The target is the ribosome-associated translation inhibitor RaiA from Verrucomicrobiota.

Target sequence: MNPNRNVEIVGRRLELTESIRGKVSEMVGKLCEHDSDISRIRVELELERHSKTHQGEFIAKGHLDDHRNHFDVSARGNDLYKAISELGDKLDRLIRNKSRRRVTQRRNPSPIEFDVELPKTGTDGI

Starting nanobody, numbered sequentially along the chain: QVQLVESGGGLVQAGGSLRLSCAASGSTLFIIIMGWYRQAPGKQRELVAAIFYSGKIKYADSVKGRFTLSRDNAKNTVYLQMNSLKPEDTAVYYCNVLKFGDYWGQGTQVTVSS

Computed backbone of the complex, before any changes:
């Protein structure tokens, strides 16, 4: 049981609106429901501009500490909310695979292939 | 920027009941988790019960079936109904709110006498 959870959100070259904060809160809440051992989650949201194309790309980076595990993942795209959802899905799969390792360690290893699920629509915030 | 107001602690005999309440005010948007922890003398603070943004509730194994957490969303208030109290439930009970920031109440003493 982790009484001291540290949850952070950082924006780089983009403003953290209430809508963005709500989306991240839904994602973090889902992760915390599935893993009670999380001690730290840091979400970095970034707009990256490429000088060649003059186009921007959004990056959602997640850093999650879970007892002895450290997960560093990212998702990219031209839609920030989709990137946040994909980040959450990646972290959720890693957390669930951690729990399943004790049960499924006898299975043959598969090539890394993510189950692609539609992002879960969050419930209304409080 | 979240203020927590706790109430309901006290002294009770083993087998008795208490109901704790915690009202959150101030910047209450995007609460991720709200609930109760407890700390007995010489022990680490431990989760008792928490309700998540989705409405899912988790309990410590030691209180399952005896304690019930509930939420009034209109008031941003959680209640902990504690039944069949035991001396080992004696602790300071803390309300906790997690958002982007971790917020704690002042604590309320629960003492269960045999």
């Amino acid at each position: 049981m982790n009484p001291n959870r540290n949850v952070e959100i950082v924006g780089r070259r983009l403003e953290l609106t209430e809508s963005i904060r709500g989306k991240v809160s839904e994602m973090v809440g889902k992760l915390c429901e599935h893993d009670s051992d999380i001690s730290r989650i840091r979400v970095e949201l970034e707009l990256e501009r490429h000088s060649k194309t003059h186009q921007g790309e959004f990056i959602a980076k997640g850093h999650l500490d879970d007892h002895r595990n450290h997960f560093d993942v990212s998702a990219r795209g031209n839609d920030l909310y989709k990137a946040i959802s994909e980040l959450g899905d990646k972290l959720d799969r890693l957390i669930r695979n951690k729990s399943r390792r004790r049960v499924t360690q006898r299975r043959n290893p598969s090539p890394i292939e993510f189950d692609v699920e539609l992002p879960k629509t969050g419930t209304d915030g409080i | 920027q979240v203020q927590l107001v706790e109430s309901g602690g006290g002294l009770v005999q083993a087998g008795g009941s208490l109901r704790l309440s915690c009202a959150a005010s101030g910047s209450t948007l995007f609460i991720i988790i709200m609930g109760w922890y407890r700390q007995a003398p010489g022990k680490q603070r431990e989760l008792v019960a928490a309700i998540f943004y989705s409405g899912k509730i988790k309990y410590a194994d030691s209180v399952k079936g005896r304690f019930t957490l509930s939420r009034d969303n209109a008031k941003n208030t959680v209640y902990l109904q504690m039944n069949s109290l035991k001396p080992e439930d004696t602790a300071v009970y803390y309300c906790n709110v997690l958002k982007f920031g971790d917020y704690w109440g002042q604590g309320t003493q629960v003492t269960v006498s045999s």

All structures and binding outcomes here are predictions from computer models of the nanobody bound to its target, and none is a measurement.

## Round 1: position 100

Phe100→Val, in the binder's CDR3, is predicted to weaken binding relative to the starting design. The phenylalanine ring spans two elements of the target, touching Val7 and Ile9 on a strand and Arg21, Val24 and Ser25 on a helix. Valine keeps only Ile9. Elsewhere, binder Phe30 picks up target Arg21 and binder Tyr37 forms a hydrogen bond to target Arg5, but these gains apparently cannot compensate for a side chain too short to bridge strand and helix. The starting design remains the incumbent, the best design so far.

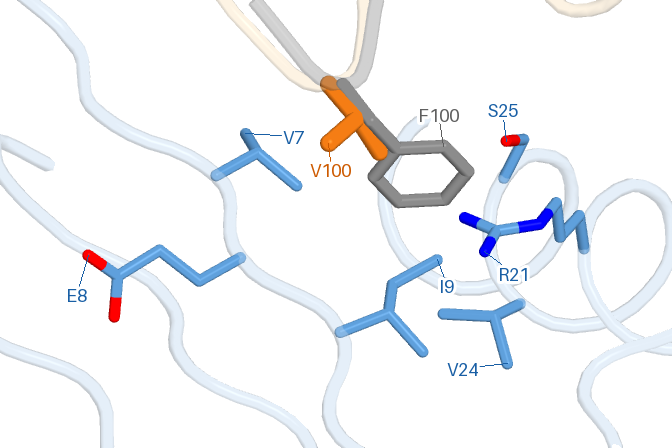
Phe100→Val near target Val7, Ile9, Arg21, Val24 and Ser25, with the old side chain in gray, the new one in orange and target residues in blue. In every panel, a dashed line is a polar contact in that particular model; a bond that most other predictions lack is treated as absent in the text.

## Round 2: position 52

Phe52→His, in CDR2, is predicted to weaken binding greatly. In the incumbent, the phenylalanine lies against Cys32 and Glu33 of the target helix. The histidine variant cannot be placed reliably on the target, so its contacts are unknown. A smaller, more polar ring may be a poor cover for the nonpolar cysteine side chain. Phe52 is retained.

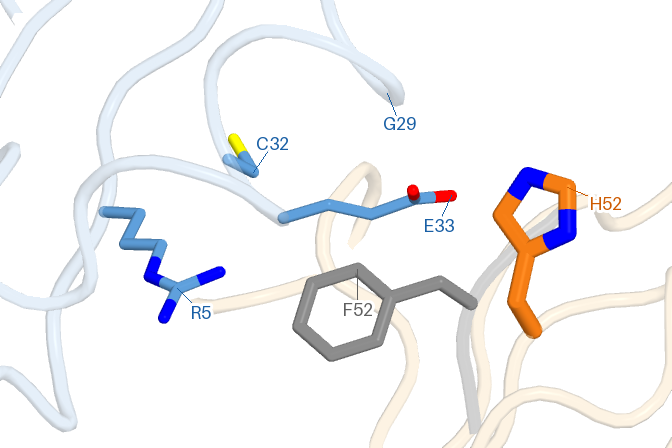
Phe52→His near target Gly29, Cys32 and Glu33, with the variant laid onto the earlier design's pose.

## Round 3: position 99

The CDR3 edit Lys99→Ser is predicted to strengthen binding. Both side chains only graze target Val7, so direct contact does not explain the gain. The differences appear at other binder residues: Phe30 meets target Arg21, Tyr37 meets target Met1, and Asp102 forms a hydrogen bond to the backbone of target Arg5. A small residue here may let the loop settle more favorably against the target's N-terminal segment. The Ser99 design becomes the incumbent.

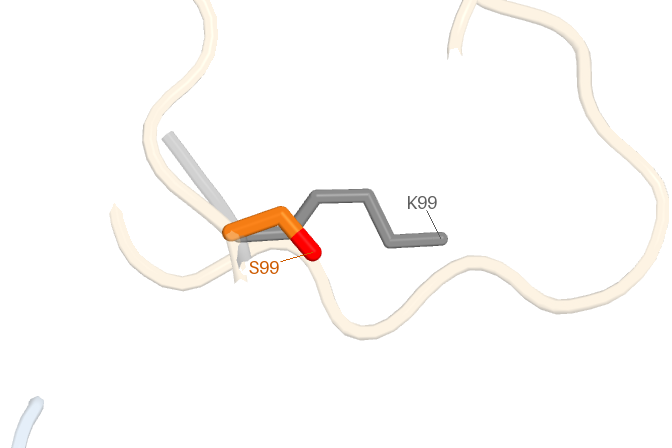
Lys99→Ser, with no target residue close enough to be drawn.

## Round 4: position 52

With Phe52→Leu in CDR2, binding is predicted to weaken sharply. The incumbent's ring now touches target Met1 as well as Cys32 and Glu33, whereas the leucine variant yields no trustworthy binding arrangement. Leucine is hydrophobic, so the polarity of histidine is unlikely to be the whole explanation for round 2. Together, the results suggest a need for the broad, flat, nonpolar face of phenylalanine. The edit is discarded.

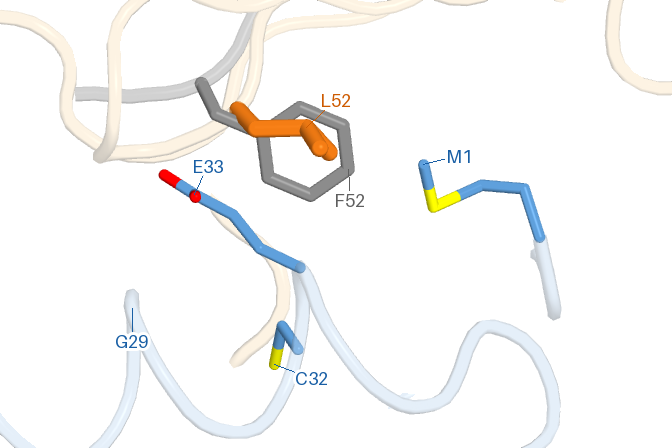
Phe52→Leu near target Met1, Cys32 and Glu33, with the variant superimposed on the earlier design's pose.

## Round 5: position 30

Phe30→Tyr, in CDR1, is predicted to weaken binding. Phenylalanine rests on the target helix at Glu18, Arg21 and Gly22, where the lack of a side chain on glycine allows a close approach. Tyrosine keeps Glu18 and Arg21 but loses Gly22, and its hydroxyl finds no hydrogen-bond partner on the target. The added length may shift the ring away from the helix. The incumbent stands.

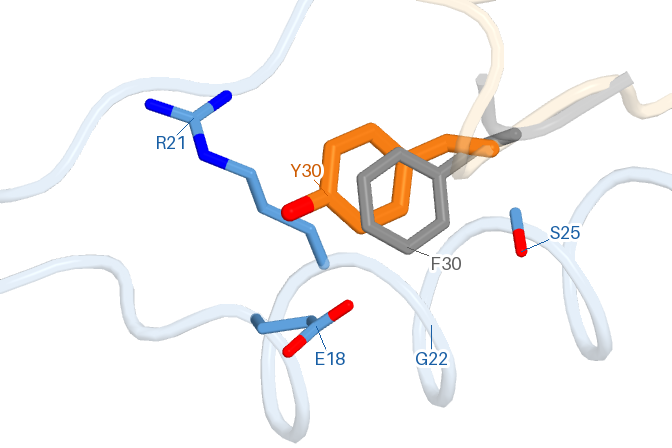
Phe30→Tyr beside target Glu18, Arg21 and Gly22.

## Round 6: position 53

For Tyr53→Lys, in CDR2, the prediction is stronger binding. The tyrosine has no consistent target contact in the incumbent. Lysine lies against target Glu26, and binder Lys58 gains a hydrogen bond to the backbone of target Glu33. A flexible, positively charged side chain plausibly suits this acidic stretch of helix, although the modeled contact is packing and not a salt bridge. Lys53 is carried forward with Ser99.

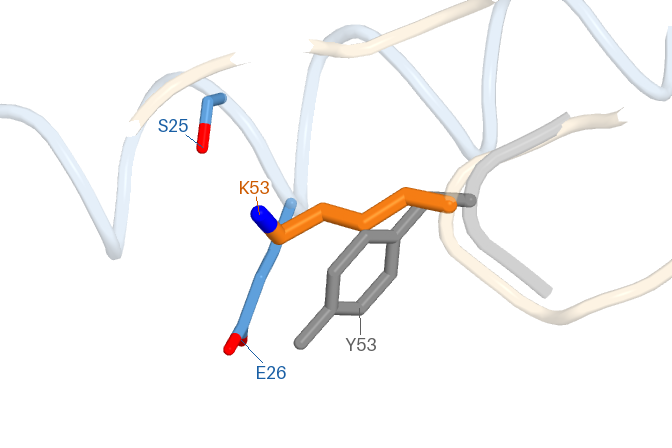
Tyr53→Lys beside target Ser25 and Glu26.

## Round 7: position 100

Phe100→Trp, in CDR3, is predicted to weaken binding. Tryptophan touches the same target residues as phenylalanine: Val7, Ile9, Arg21, Val24 and Ser25. Binder Trp104 also gains a hydrogen bond to the backbone of target Pro3, so the contacts do not account for the loss. With both a smaller and a larger residue disfavored, the space between strand and helix seems well matched to phenylalanine, which stays.

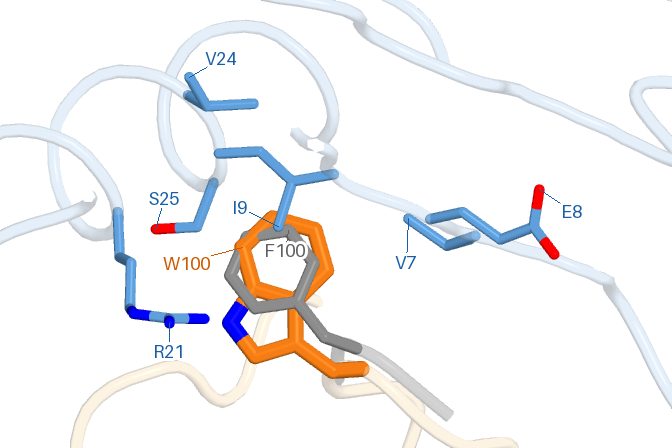
Phe100→Trp among target Val7, Ile9, Arg21, Val24 and Ser25.

## Round 8: position 30

Phe30→His, in CDR1, leaves predicted binding essentially unchanged. Histidine preserves the packing on target Arg21 and Gly22, and at Glu18 it replaces packing with hydrogen bonds to the side chain and backbone. Binder Phe52 meanwhile loses touch with target Met1. The new polar bonds may simply offset the reduced nonpolar surface, since this part of the helix offers both kinds of interaction. The incumbent keeps Phe30.

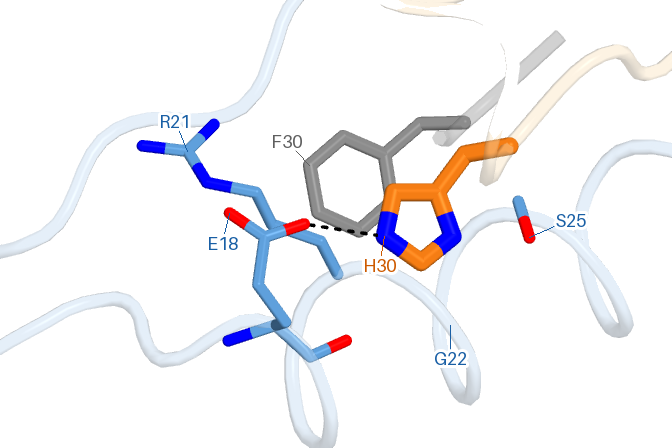
Phe30→His beside target Glu18, Arg21 and Gly22.

## Round 9: position 96

A large weakening of binding is predicted for Asn96→Arg, at the base of CDR3. Asparagine forms a hydrogen bond to target Arg5, while arginine bonds to that residue's backbone instead. The surrounding interface also rearranges. Binder Ile32 and Ile33 gain contacts with target Val7 and Arg5, respectively, but binder Phe52 leaves target Met1, Trp104 leaves target Pro3, and Asp102 loses its bond to the Arg5 backbone. A long, positive side chain next to the target's own arginine probably brings both crowding and repulsion. Asn96 is retained.

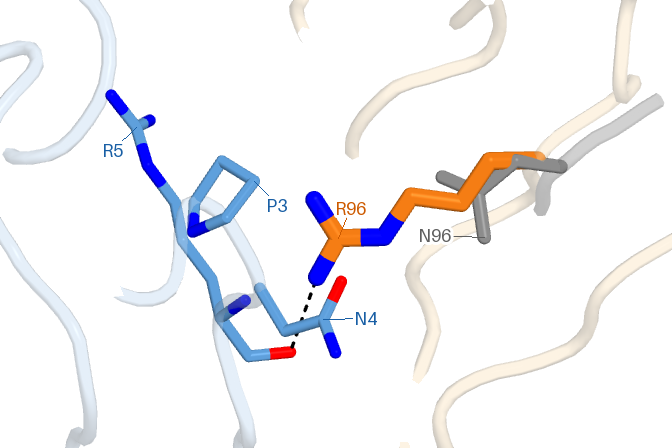
Asn96→Arg near target Pro3, Asn4 and Arg5.

## Round 10: position 102

Asp102→Asn, in CDR3, is predicted to strengthen binding. Aspartate makes a salt bridge with target Arg5 and a hydrogen bond to its backbone. Asparagine gives up the salt bridge but bonds to the backbones of both Pro3 and Arg5. Its amide can donate as well as accept hydrogen bonds, which likely suits the exposed main chain of this target loop better than a carboxylate does. The gain comes even though binder Phe52 loses target Met1 and binder Lys58 loses its bond to the target Glu33 backbone. Asn102 joins Ser99 and Lys53 in the incumbent.

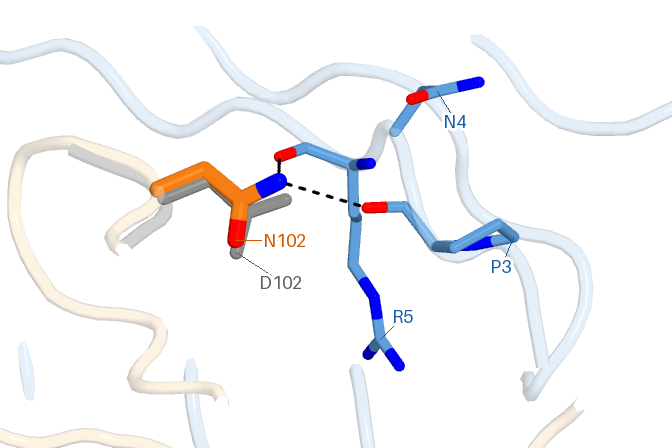
Asp102→Asn beside target Pro3, Asn4 and Arg5.

## Round 11: position 98

The CDR3 edit Leu98→Phe is predicted to weaken binding. Leucine sits against target Arg5 and Val7, and phenylalanine keeps both while extending to Asn6. No lost contact explains the result. The rigid ring may fit this spot less comfortably than a branched aliphatic chain, despite covering more of the target. Leu98 stays.

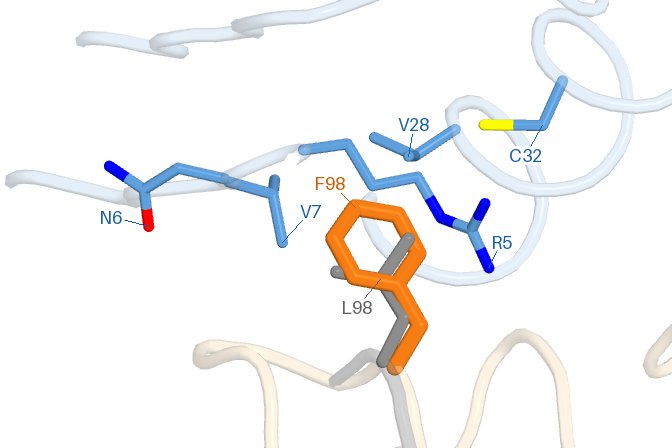
Leu98→Phe near target Arg5, Asn6 and Val7.

## Round 12: position 56

Lys56→Arg, in CDR2, makes no appreciable difference to predicted binding. Lysine packs against target Glu33, and arginine converts that contact into a salt bridge. Charge pairs on a protein surface often contribute little, because both partners give up favorable interactions with water, and that may be the case here. The edit is not adopted.

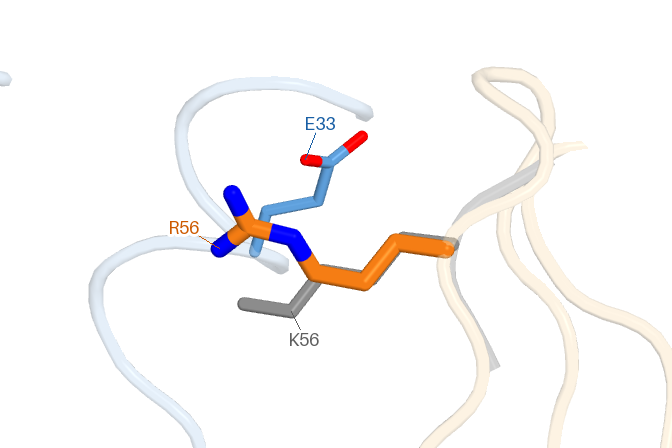
Lys56→Arg beside target Glu33.

## Round 13: position 56

With Lys56→Asn in CDR2, predicted binding stays about the same. Asparagine replaces the lysine's packing on target Glu33 with a hydrogen bond. Since packing, a salt bridge and a neutral hydrogen bond all give similar outcomes, this position appears tolerant of different polar residues and does not seem to require a positive charge. The incumbent keeps Lys56.

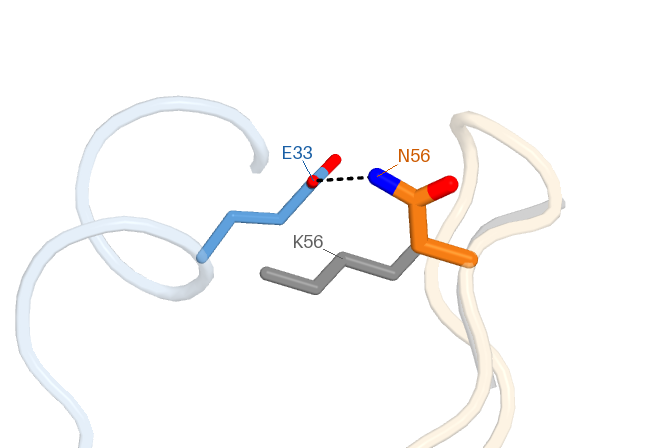
Lys56→Asn beside target Glu33.

## Round 14: position 30

Phe30→Asn, in CDR1, has little effect on predicted binding. Asparagine loses the ring's contact with target Glu18, keeps Arg21 and forms a hydrogen bond to the backbone of Gly22. An aromatic ring therefore seems dispensable. Phenylalanine, histidine and asparagine all engage Gly22 and fare alike, whereas the disfavored tyrosine does not, which suggests that staying close to the helix matters most. The incumbent is unchanged.

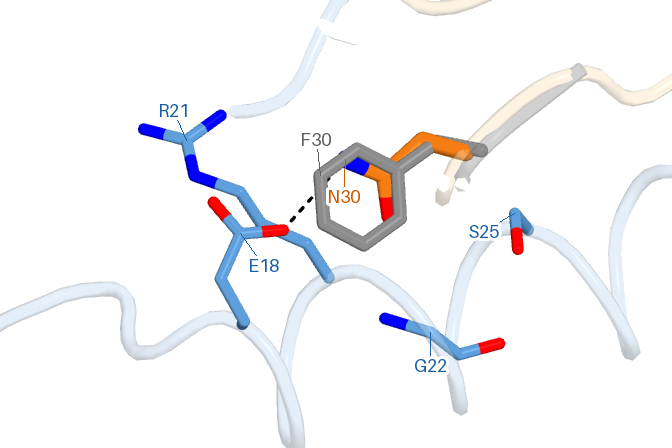
Phe30→Asn beside target Glu18, Arg21 and Gly22.

## Round 15: position 102

Asn102→Ile, in CDR3, is predicted to weaken binding. Isoleucine lies along target Asn4, Arg5 and Asn6, but its side chain cannot reproduce the asparagine's hydrogen bonds to the Pro3 and Arg5 backbone. Nonpolar packing appears to be a poor substitute on this polar loop, consistent with the reading of round 10. Asn102 is retained.

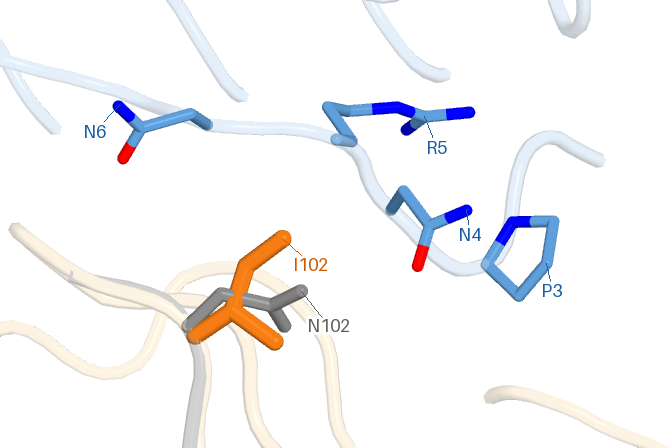
Asn102→Ile along target Pro3, Asn4, Arg5 and Asn6.

## Round 16: position 99

For Ser99→Leu, in CDR3, the prediction is weaker binding. Like serine and the original lysine, leucine only brushes target Val7, so contacts again offer no explanation. Serine is favored over both a long charged residue and a bulky hydrophobic one, possibly through an effect of its small size on the shape of the loop. Ser99 stays.

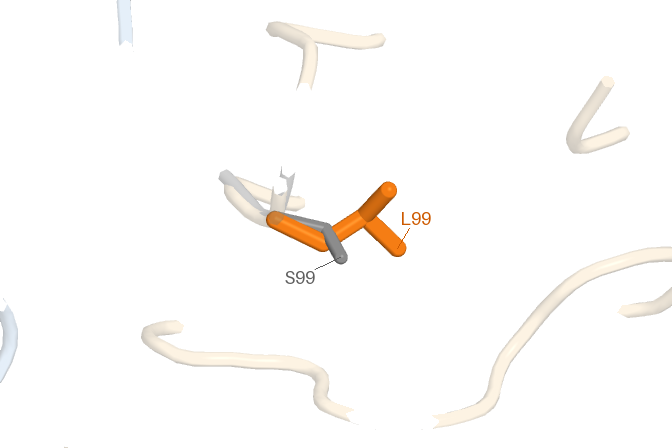
Ser99→Leu, with no target residue near enough to appear.

## Round 17: position 32

Ile32→Trp, in CDR1, is predicted to weaken binding substantially. Isoleucine fits against Ser25 and Val28 on the target helix. Tryptophan keeps these contacts, reaches Val7 and Gly29, and forms hydrogen bonds to the side chain and backbone of Ser25. Its neighbors shift as well: binder Phe30 gains target Ser25 and Phe52 regains target Met1, but binder Ile33 loses target Cys32 and Phe100 loses target Ser25. The large indole probably wedges into the center of the interface and disturbs side chains that already fit well. The edit is discarded.

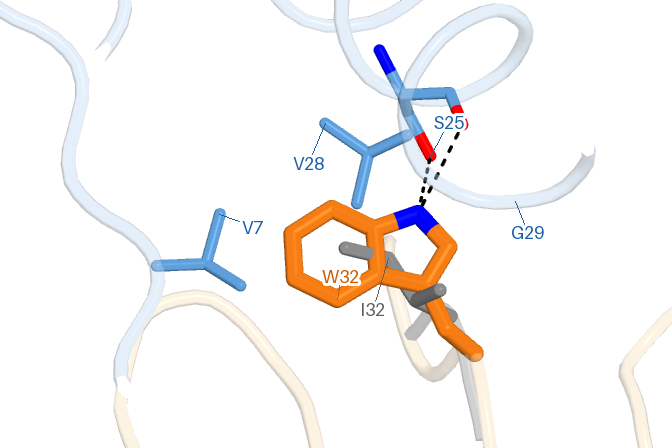
Ile32→Trp among target Val7, Ser25, Val28 and Gly29.

## Final design

The best design overall is the incumbent from round 10, which carries Tyr53→Lys, Lys99→Ser and Asp102→Asn. It is predicted to bind far more strongly than the starting nanobody, and its interface is modeled with confidence.

Final sequence: QVQLVESGGGLVQAGGSLRLSCAASGSTLFIIIMGWYRQAPGKQRELVAAIFKSGKIKYADSVKGRFTLSRDNAKNTVYLQMNSLKPEDTAVYYCNVLSFGNYWGQGTQVTVSS

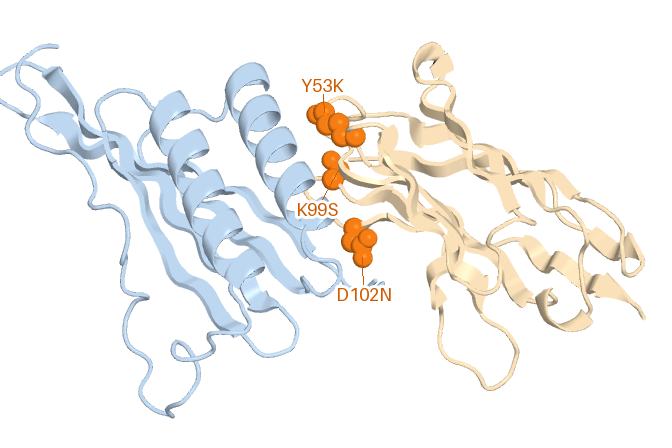
The final complex, with the target in pale blue, the binder in pale orange and the side chains that differ from the start as orange spheres.

## What the target favors

The predictions favor a closely fitted nonpolar core across the target's helix and neighboring strand. Binder Phe100 bridges target Val7 and Ile9 to Arg21, Val24 and Ser25, and binder Phe52 covers target Cys32 and Glu33. Phenylalanine is preferred over the alternatives tried at both positions. Medium-sized aliphatic residues suit the space nearby, with binder Ile32 on target Ser25 and Val28 and binder Leu98 on target Arg5 and Val7.

Along the target's N-terminal segment, the models favor neutral hydrogen bonding. Binder Asn102 engages the backbone of target Pro3 and Arg5, binder Gly101 pairs backbone to backbone with target Val7, and asparagine is preferred to arginine at binder position 96. Small serine is favored at position 99. Binder Ile33, Tyr37, Leu47 and Trp104, none of them edited, add packing around target Met1 and Pro3.

The edges allow more choice. Lysine is favored over tyrosine at binder position 53, near target Glu26, although that contact is not a steady feature of the final model. Binder position 56 accepts lysine, arginine or asparagine beside target Glu33, and position 30 accepts phenylalanine, histidine or asparagine, but disfavors tyrosine, near target Gly22.

The predictions argue most strongly against replacing Phe52 with histidine or leucine, placing tryptophan at position 32, or putting arginine at position 96 beside target Arg5. They also disfavor shrinking or enlarging Phe100 and introducing larger hydrophobic residues at positions 98, 99 and 102, even where these touch more of the target.